Designing a minibinder for the UPF0102 protein TTHA0372

The starting design is a 93-residue minibinder that lays four strands and a loop against TTHA0372, a UPF0102 protein from Thermaceae. All structures here are models, and every effect on binding comes from calculation rather than experiment.

Target sequence: MGALRGRWAEEEALRFLLGKGYRLLWRNRRTPFGEVDLFMEKDGVYVVVEVKQRASARFGAPLEAITPGKVRRLLQSARFLLGRDDLPVRLEAVLVHGTPKDFRLEHLVLEL

Starting binder sequence: MDAERVKEAARKIASELSGIPEEDLTAEIYLEGESLFGRKYVEVDLEDKKGNEIVAFAWLEKDELQVNALYDPAFSEELIKKLKKALKKALSQ

This is the structural model for those sequences.
Amino acid sequence: MGALRGRWAEEEALRFLLGKGYRLLWRNRRTPFGEVDLFMEKDGVYVVVEVKQRASARFGAPLEAITPGKVRRLLQSARFLLGRDDLPVRLEAVLVHGTPKDFRLEHLVLEL
Amino acid sequence: MDAERVKEAARKIASELSGIPEEDLTAEIYLEGESLFGRKYVEVDLEDKKGNEIVAFAWLEKDELQVNALYDPAFSEELIKKLKKALKKALSQ
Repeated sequence: MGALRGRWAEEEALRFLLGKGYRLLWRNRRTPFGEVDLFMEKDGVYVVVEVKQRASARFGAPLEAITPGKVRRLLQSARFLLGRDDLPVRLEAVLVHGTPKDFRLEHLVLEL
Repeated sequence: MDAERVKEAARKIASELSGIPEEDLTAEIYLEGESLFGRKYVEVDLEDKKGNEIVAFAWLEKDELQVNALYDPAFSEELIKKLKKALKKALSQ
């Protein structure tokens, strides 16, 4: 996959989170449990961020289903990337709606 | 843990279990890596001629070898279970 294909949404999500005080650790990283879009840290909490691009969003459009299995895999991925299991981890999503010239962001914490 | 040993073991075992000749599988060390807090690991990407992938990881956790894999649906769950078990056994010796 090319680094620039579809990456404008990820770049905007990253810029947004950096502006909120998040620190980037890794991006687009494979683990034994799946791939992590952004792995970040904020206030001593390690954060897996899923970035979802939507070219057009109707109000009330459903978030892609995050199954309990997906949540488990994301948590396992975070712990793998850390190399230990005793640190706080949070799951988040950034939805990027629209086009590179006309977009908005929606930032969500994913509940277990 | 020697990345080339993992790569060769993974290709050989995958060939034996799948029936795909070794020469029809490519193996690339995708990442020889280290976690944020120092856990070392290897990632080996195995690909058949049709482009179906198995991505195997090997790492140590509390001095025990761990093996896991991501795989395209073309590979059965049963095959992958056998591969992980065989690889773990081969690399633990």

The binder's Ser35, Leu36 and Phe37 hydrogen bond to the backbone at a target helix end, at Leu81 and Leu82. Its Tyr41 reaches the target's Arg29 and Phe80, while Glu43 and Glu53 form salt bridges with the target's Arg30. Binder residues Phe57, Trp59, Asn68 and Leu70 cover the target stretch from Arg30 to Gly34. All mutations are in the binder.

Round 1 combines N68Q and L70M, and the predicted effect is positive. Gln68 still rests on the target's Pro32, though without Asn68's hydrogen bond to its backbone. Leu70 met only the target's Gly34, whereas the longer, flexible Met70 also reaches Arg30 and Glu35. The binder's Phe57 gains contact with the target's Phe80, and its Tyr71 forms a backbone hydrogen bond with Pro32 and touches Phe33. The broader coverage may explain the gain, and the pair becomes the current lead.

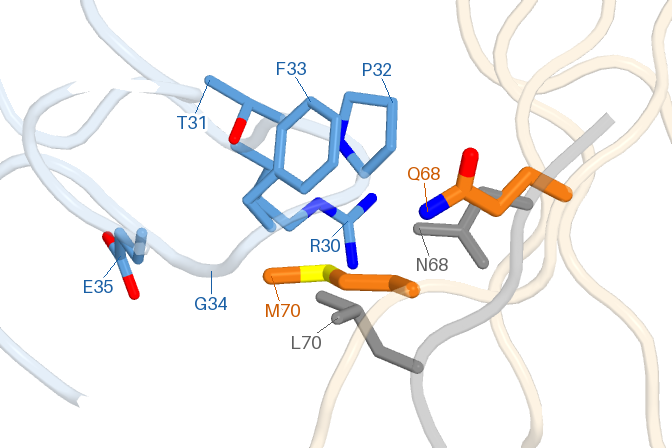
N68Q and L70M beside target residues Arg30 to Glu35, with old side chains gray, new ones orange and the target blue. Throughout, dashed lines are the polar contacts of just the one model drawn; the text follows the consensus of the predictions, so the two can differ.

In round 2, E34F with M70N is computed to be strongly unfavorable. The binder's Glu34 only grazed the target's Trp26 and Arg29, but Met70 had several contacts that a short, polar asparagine may not keep. The variant has no reliable placement, so this remains a guess.

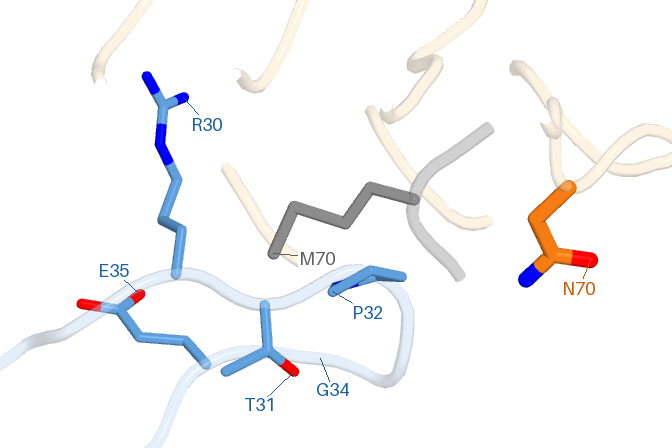
M70N, overlaid on the earlier pose, near the target's Arg30, Gly34 and Glu35.

Round 3 brings L36P and F37Y, which are expected to hurt considerably. Tyr37 keeps Phe37's contacts with the target's Tyr46, Leu82, Arg84 and Leu87. Pro36 still touches the target's Trp26 and Leu82, but loses Tyr46 and the backbone hydrogen bond to Leu81. Proline lacks an amide hydrogen and constrains the loop, making it the likelier cause.

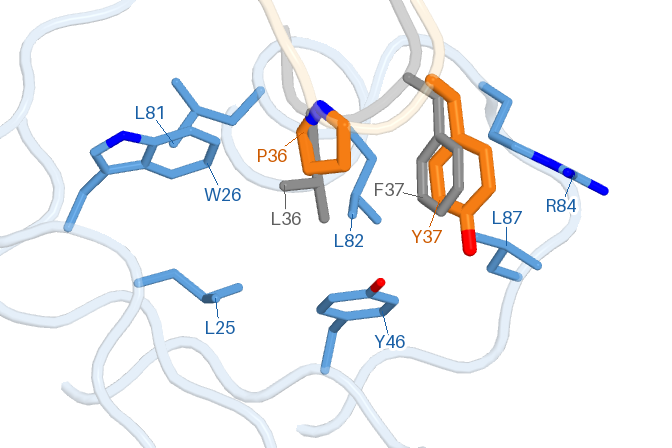
L36P and F37Y among the target's Trp26, Tyr46, Leu81, Leu82, Arg84 and Leu87.

Y41N and F57V, in round 4, are predicted to be very damaging. Asn41 stays on the target's Phe80 but loses Tyr41's hydrogen bond to Arg29, and Val57 gives up the target's Arg30 and Thr31. The salt bridge from the binder's Asp45 to Arg30 also goes. The smaller side chains seem to leave the target's arginines poorly engaged, despite new contacts between the binder's Arg39 and Phe80.

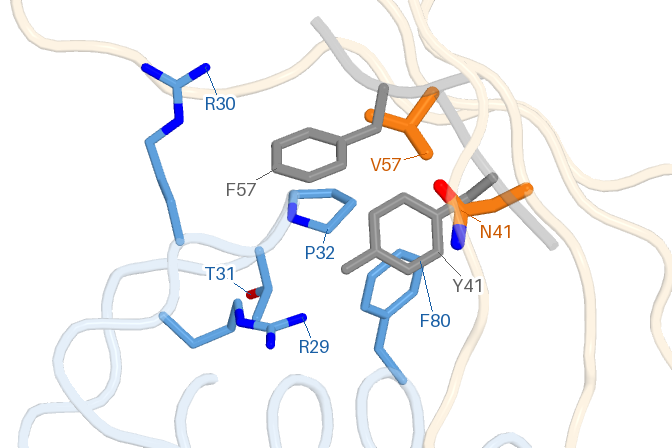
Y41N and F57V with the target's Arg29 to Pro32 and Phe80.

For W59I with Y71D in round 5, the predicted effect is negative. Trp59 spanned the target's Pro32 and Phe80, while Ile59 reaches only Phe80. Asp71 keeps the backbone hydrogen bond to the target's Pro32 but loses Tyr71's contacts with Phe33 and Arg73. Less aromatic surface around this target loop is a plausible reason.

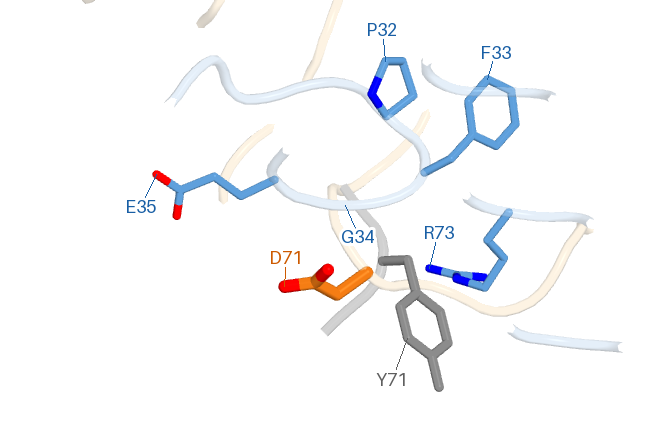
Y71D near the target's Pro32, Phe33 and Arg73.

Round 6 pairs Y41L with F57N and is computed to be highly unfavorable. The model cannot place this binder with confidence. Leucine has no hydroxyl to offer the target's Arg29, and asparagine is probably a poor substitute for a ring lying across the target's Arg30, Thr31, Pro32 and Phe80.

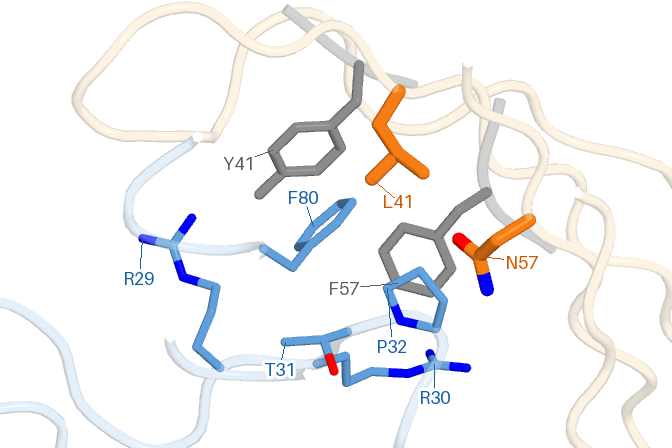
Y41L and F57N beside the target's Arg29 to Pro32 and Phe80.

Q68S and M70L make up round 7 and are expected to hurt. Ser68 touches the target's Pro32, as Gln68 did. Leu70, however, only skims the target's Thr31, Pro32 and Gly34, where Met70 lay against Arg30, Gly34 and Glu35. This suggests that methionine's reach is useful, although the serine may share the blame.

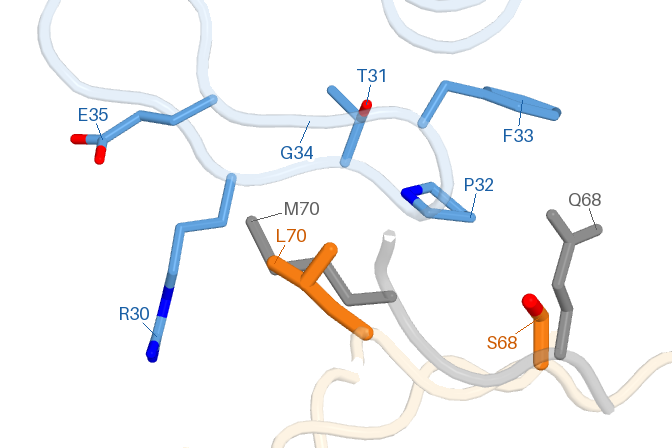
Q68S and M70L along the target's Arg30 to Glu35.

Round 8, F37L with M70N, is predicted to be severely damaging. No dependable pose emerges. Leucine may not fill the space that Phe37 occupied among the target's Tyr46, Leu82, Arg84 and Leu87, but M70N also appeared in round 2 and could itself be responsible.

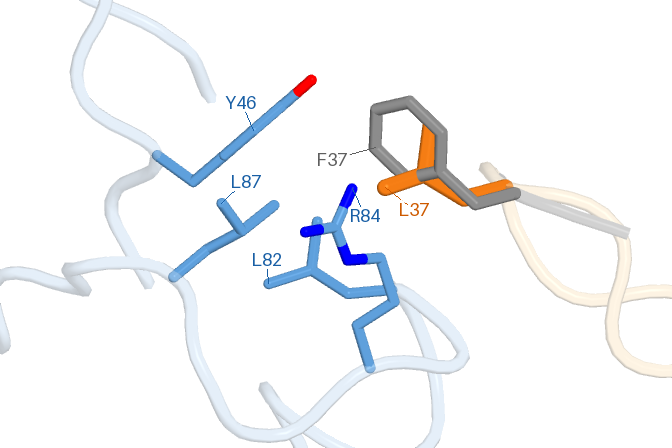
F37L with the target's Tyr46, Leu82, Arg84 and Leu87.

The predicted effect of Y30N and F57L in round 9 is strongly negative. The binder's Tyr30 and Phe57 both lay against the target's Arg30, and flat rings suit an arginine's long chain and planar tip. Removing both may strip that support, though the variant's placement is too uncertain to tell.

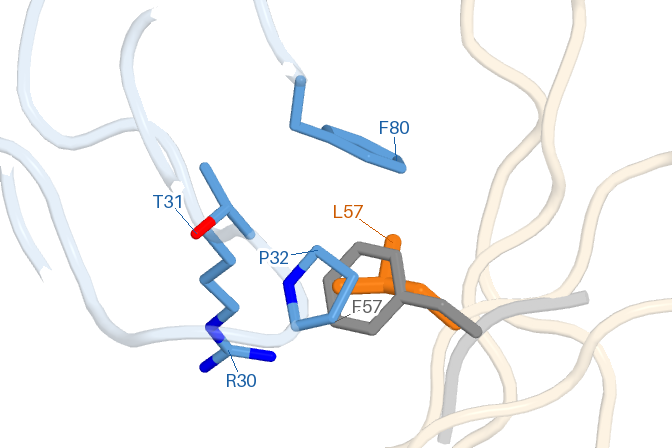
F57L near the target's Arg30, Thr31, Pro32 and Phe80.

In round 10, L36D with A69V is computed to be very unfavorable. Neither new residue holds a stable contact with the target. Ala69 had only brushed the target's Pro32, but Leu36 sat among its Trp26, Tyr46 and Leu82. A charged aspartate is probably unwelcome in that hydrophobic patch.

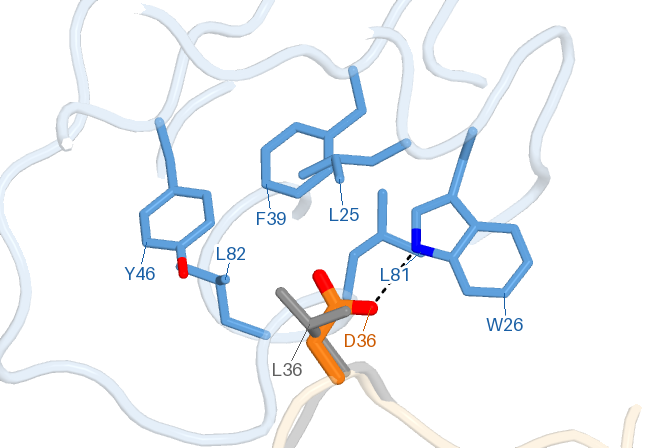
L36D among the target's Trp26, Phe39, Tyr46, Leu81 and Leu82.

Round 11 tries Y41K and F57M, which are expected to hurt greatly. The resulting pose is unreliable. Lysine would bring a positive charge to where Tyr41 hydrogen bonded with the target's Arg29, and methionine, though hydrophobic, lacks Phe57's flat face. Either could account for the loss.

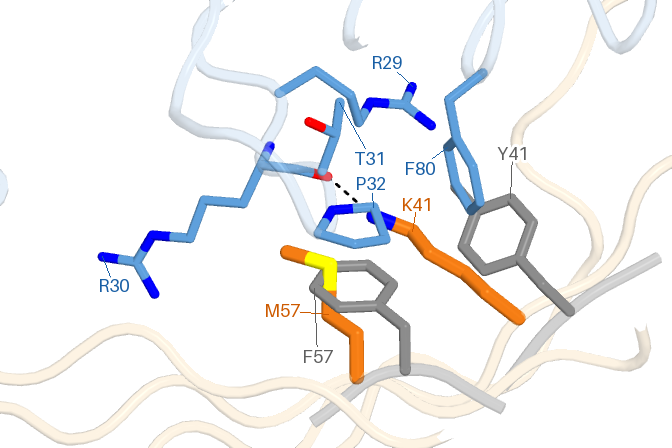
Y41K and F57M beside the target's Arg29 to Pro32 and Phe80.

E34A with Y71H, in round 12, is predicted to be damaging. Ala34 remains marginal, just brushing the target's Trp26. His71 makes no lasting contact, so Tyr71's backbone hydrogen bond to the target's Pro32 and its packing on Phe33 and Arg73 disappear. That loss may outweigh a salt bridge regained between the binder's Glu53 and the target's Arg30.

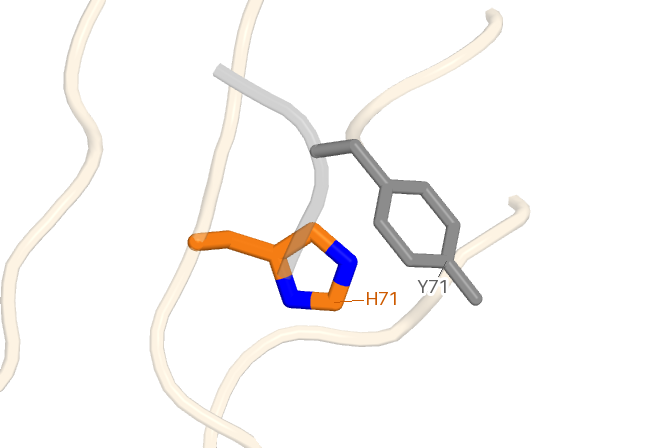
Y71H, with the old binder overlaid on the new pose and no target residue near enough to draw.

Round 13 combines F37Y and A69L and is predicted to be advantageous. Tyr37 keeps all of Phe37's contacts and adds a hydrogen bond to the target's Tyr46, while Leu69 has no consistent target contact. The binder's Phe57 loses the target's Phe80, and Met70 loses Arg30 and Gly34. The new hydrogen bond is the most visible explanation, though Leu69 could act indirectly. The result also supports proline as the problem in round 3. Both mutations join the current lead.

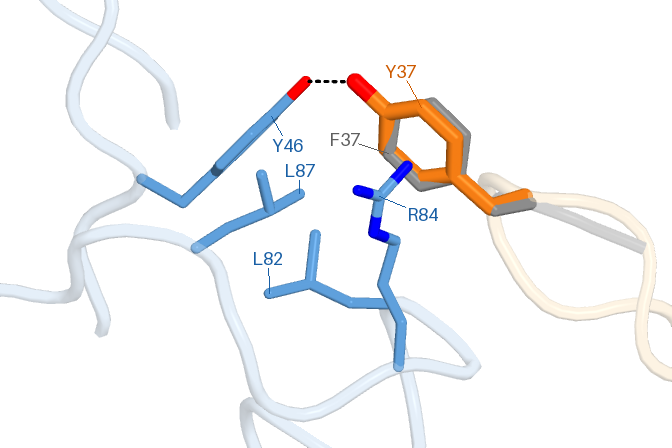
F37Y with the target's Tyr46, Leu82, Arg84 and Leu87.

For Y37F and F57L in round 14, the predicted effect is sharply negative. The variant finds no trustworthy pose. Phe37 lacks the hydroxyl that bonded to the target's Tyr46, but earlier leads managed without it. Suspicion therefore falls more on losing the binder's Phe57 ring from the target's Arg30, Thr31 and Pro32.

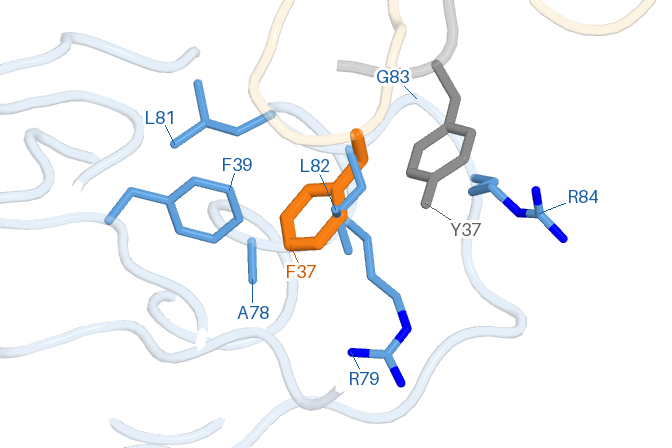
Y37F, overlaid on the earlier pose, near the target's Leu81 to Arg84.

Round 15, L36W with W59F, is computed to be markedly unfavorable. With no credible placement, the causes are speculative. Tryptophan may be too bulky for Leu36's spot among the target's Trp26, Tyr46 and Leu82, and phenylalanine may span the target's Pro32 and Phe80 less well than Trp59.

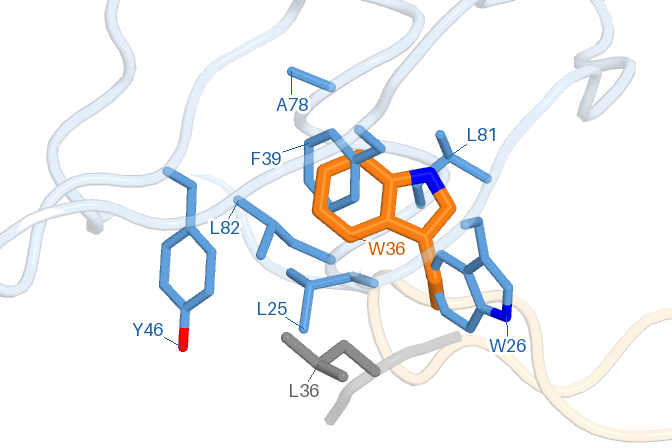
L36W, overlaid on the earlier pose, among the target's Trp26, Phe39, Tyr46 and Leu82.

S35P and E53P, in round 16, are expected to hurt badly. The model settles on no clear binding mode. Ser35 hydrogen bonded to the backbone of the target's Leu82, while Glu53 hardly met the target's Arg30. Both lie in binder strands, so the prolines may disturb the sheet as well as remove the serine's hydroxyl.

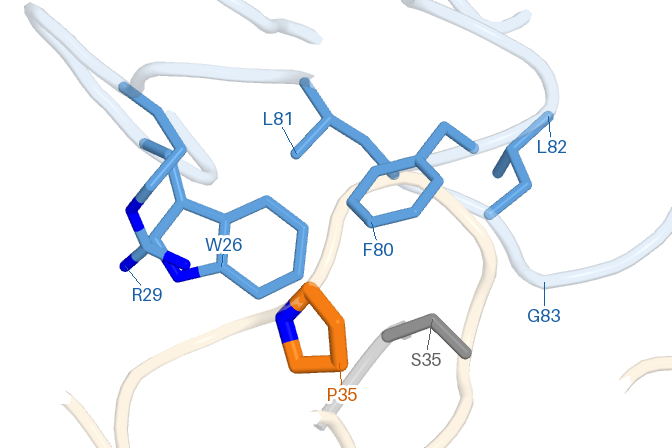
S35P, overlaid on the earlier pose, near the target's Trp26 and Phe80 to Gly83.

In round 17, S35N with F57E is predicted to be heavily damaging. The placement is again uncertain. Asparagine may not reproduce Ser35's close fit to the target's Leu82. Glutamate might in principle pair with the target's Arg30, but it cannot supply Phe57's nonpolar face over Thr31 and Pro32.

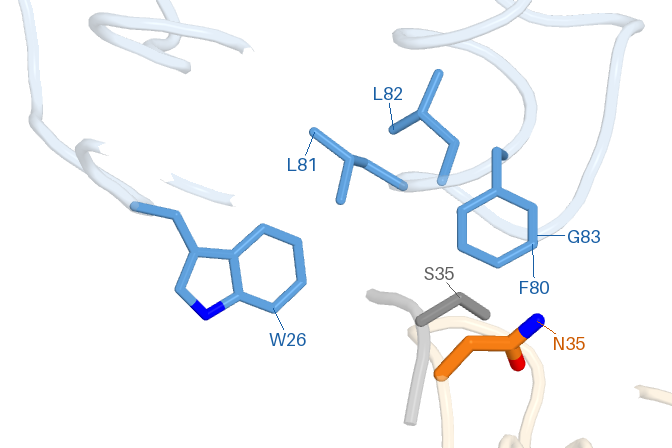
S35N, overlaid on the earlier pose, beside the target's Trp26 and Phe80 to Gly83.

The best design overall comes from round 13 and carries F37Y, N68Q, A69L and L70M. It is computed to be far more favorable than the start, and its interface is modelled with confidence.

Final binder sequence: MDAERVKEAARKIASELSGIPEEDLTAEIYLEGESLYGRKYVEVDLEDKKGNEIVAFAWLEKDELQVQLMYDPAFSEELIKKLKKALKKALSQ

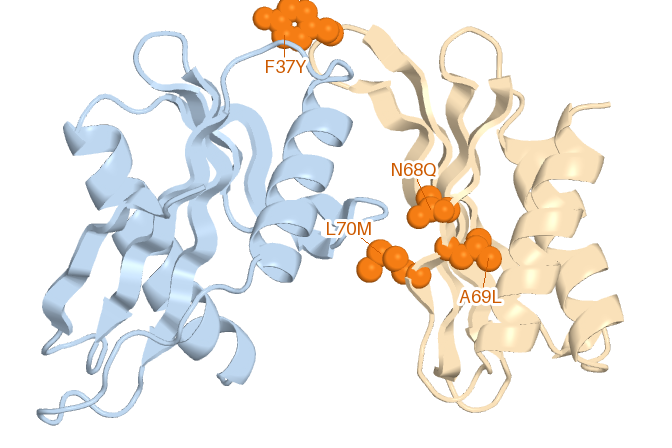
The whole final complex, with the target pale blue, the binder pale orange and side chains that differ from the start as orange spheres.

The predictions favor a binder that engages two regions of this target, though paired mutations leave each single preference an inference. At the helix end around the target's Leu82, they favor a small hydrogen-bonding serine at binder position 35, a medium hydrophobic leucine at 36 and an aromatic ring at 37, preferably a tyrosine that can bond to the target's Tyr46.

Along the target's Arg29 to Pro32, the models favor aromatic binder residues: Tyr41 bonding to Arg29, Tyr30 and Phe57 against Arg30, and Trp59 bridging Pro32 and Phe80. The binder's Glu43 and Asp45 supply salt bridges to Arg30, while its Gln68 and Met70 rest on Pro32. Tyr71 also seems worth keeping, although it is not among the final design's main contacts.

The predictions argue against replacing the binder's Phe57, since every variant that does so is computed to be much worse. They also disfavor proline in the contact loop or strands, charge or extra bulk at position 36, asparagine at 70, and giving up the rings at 37, 41 and 59.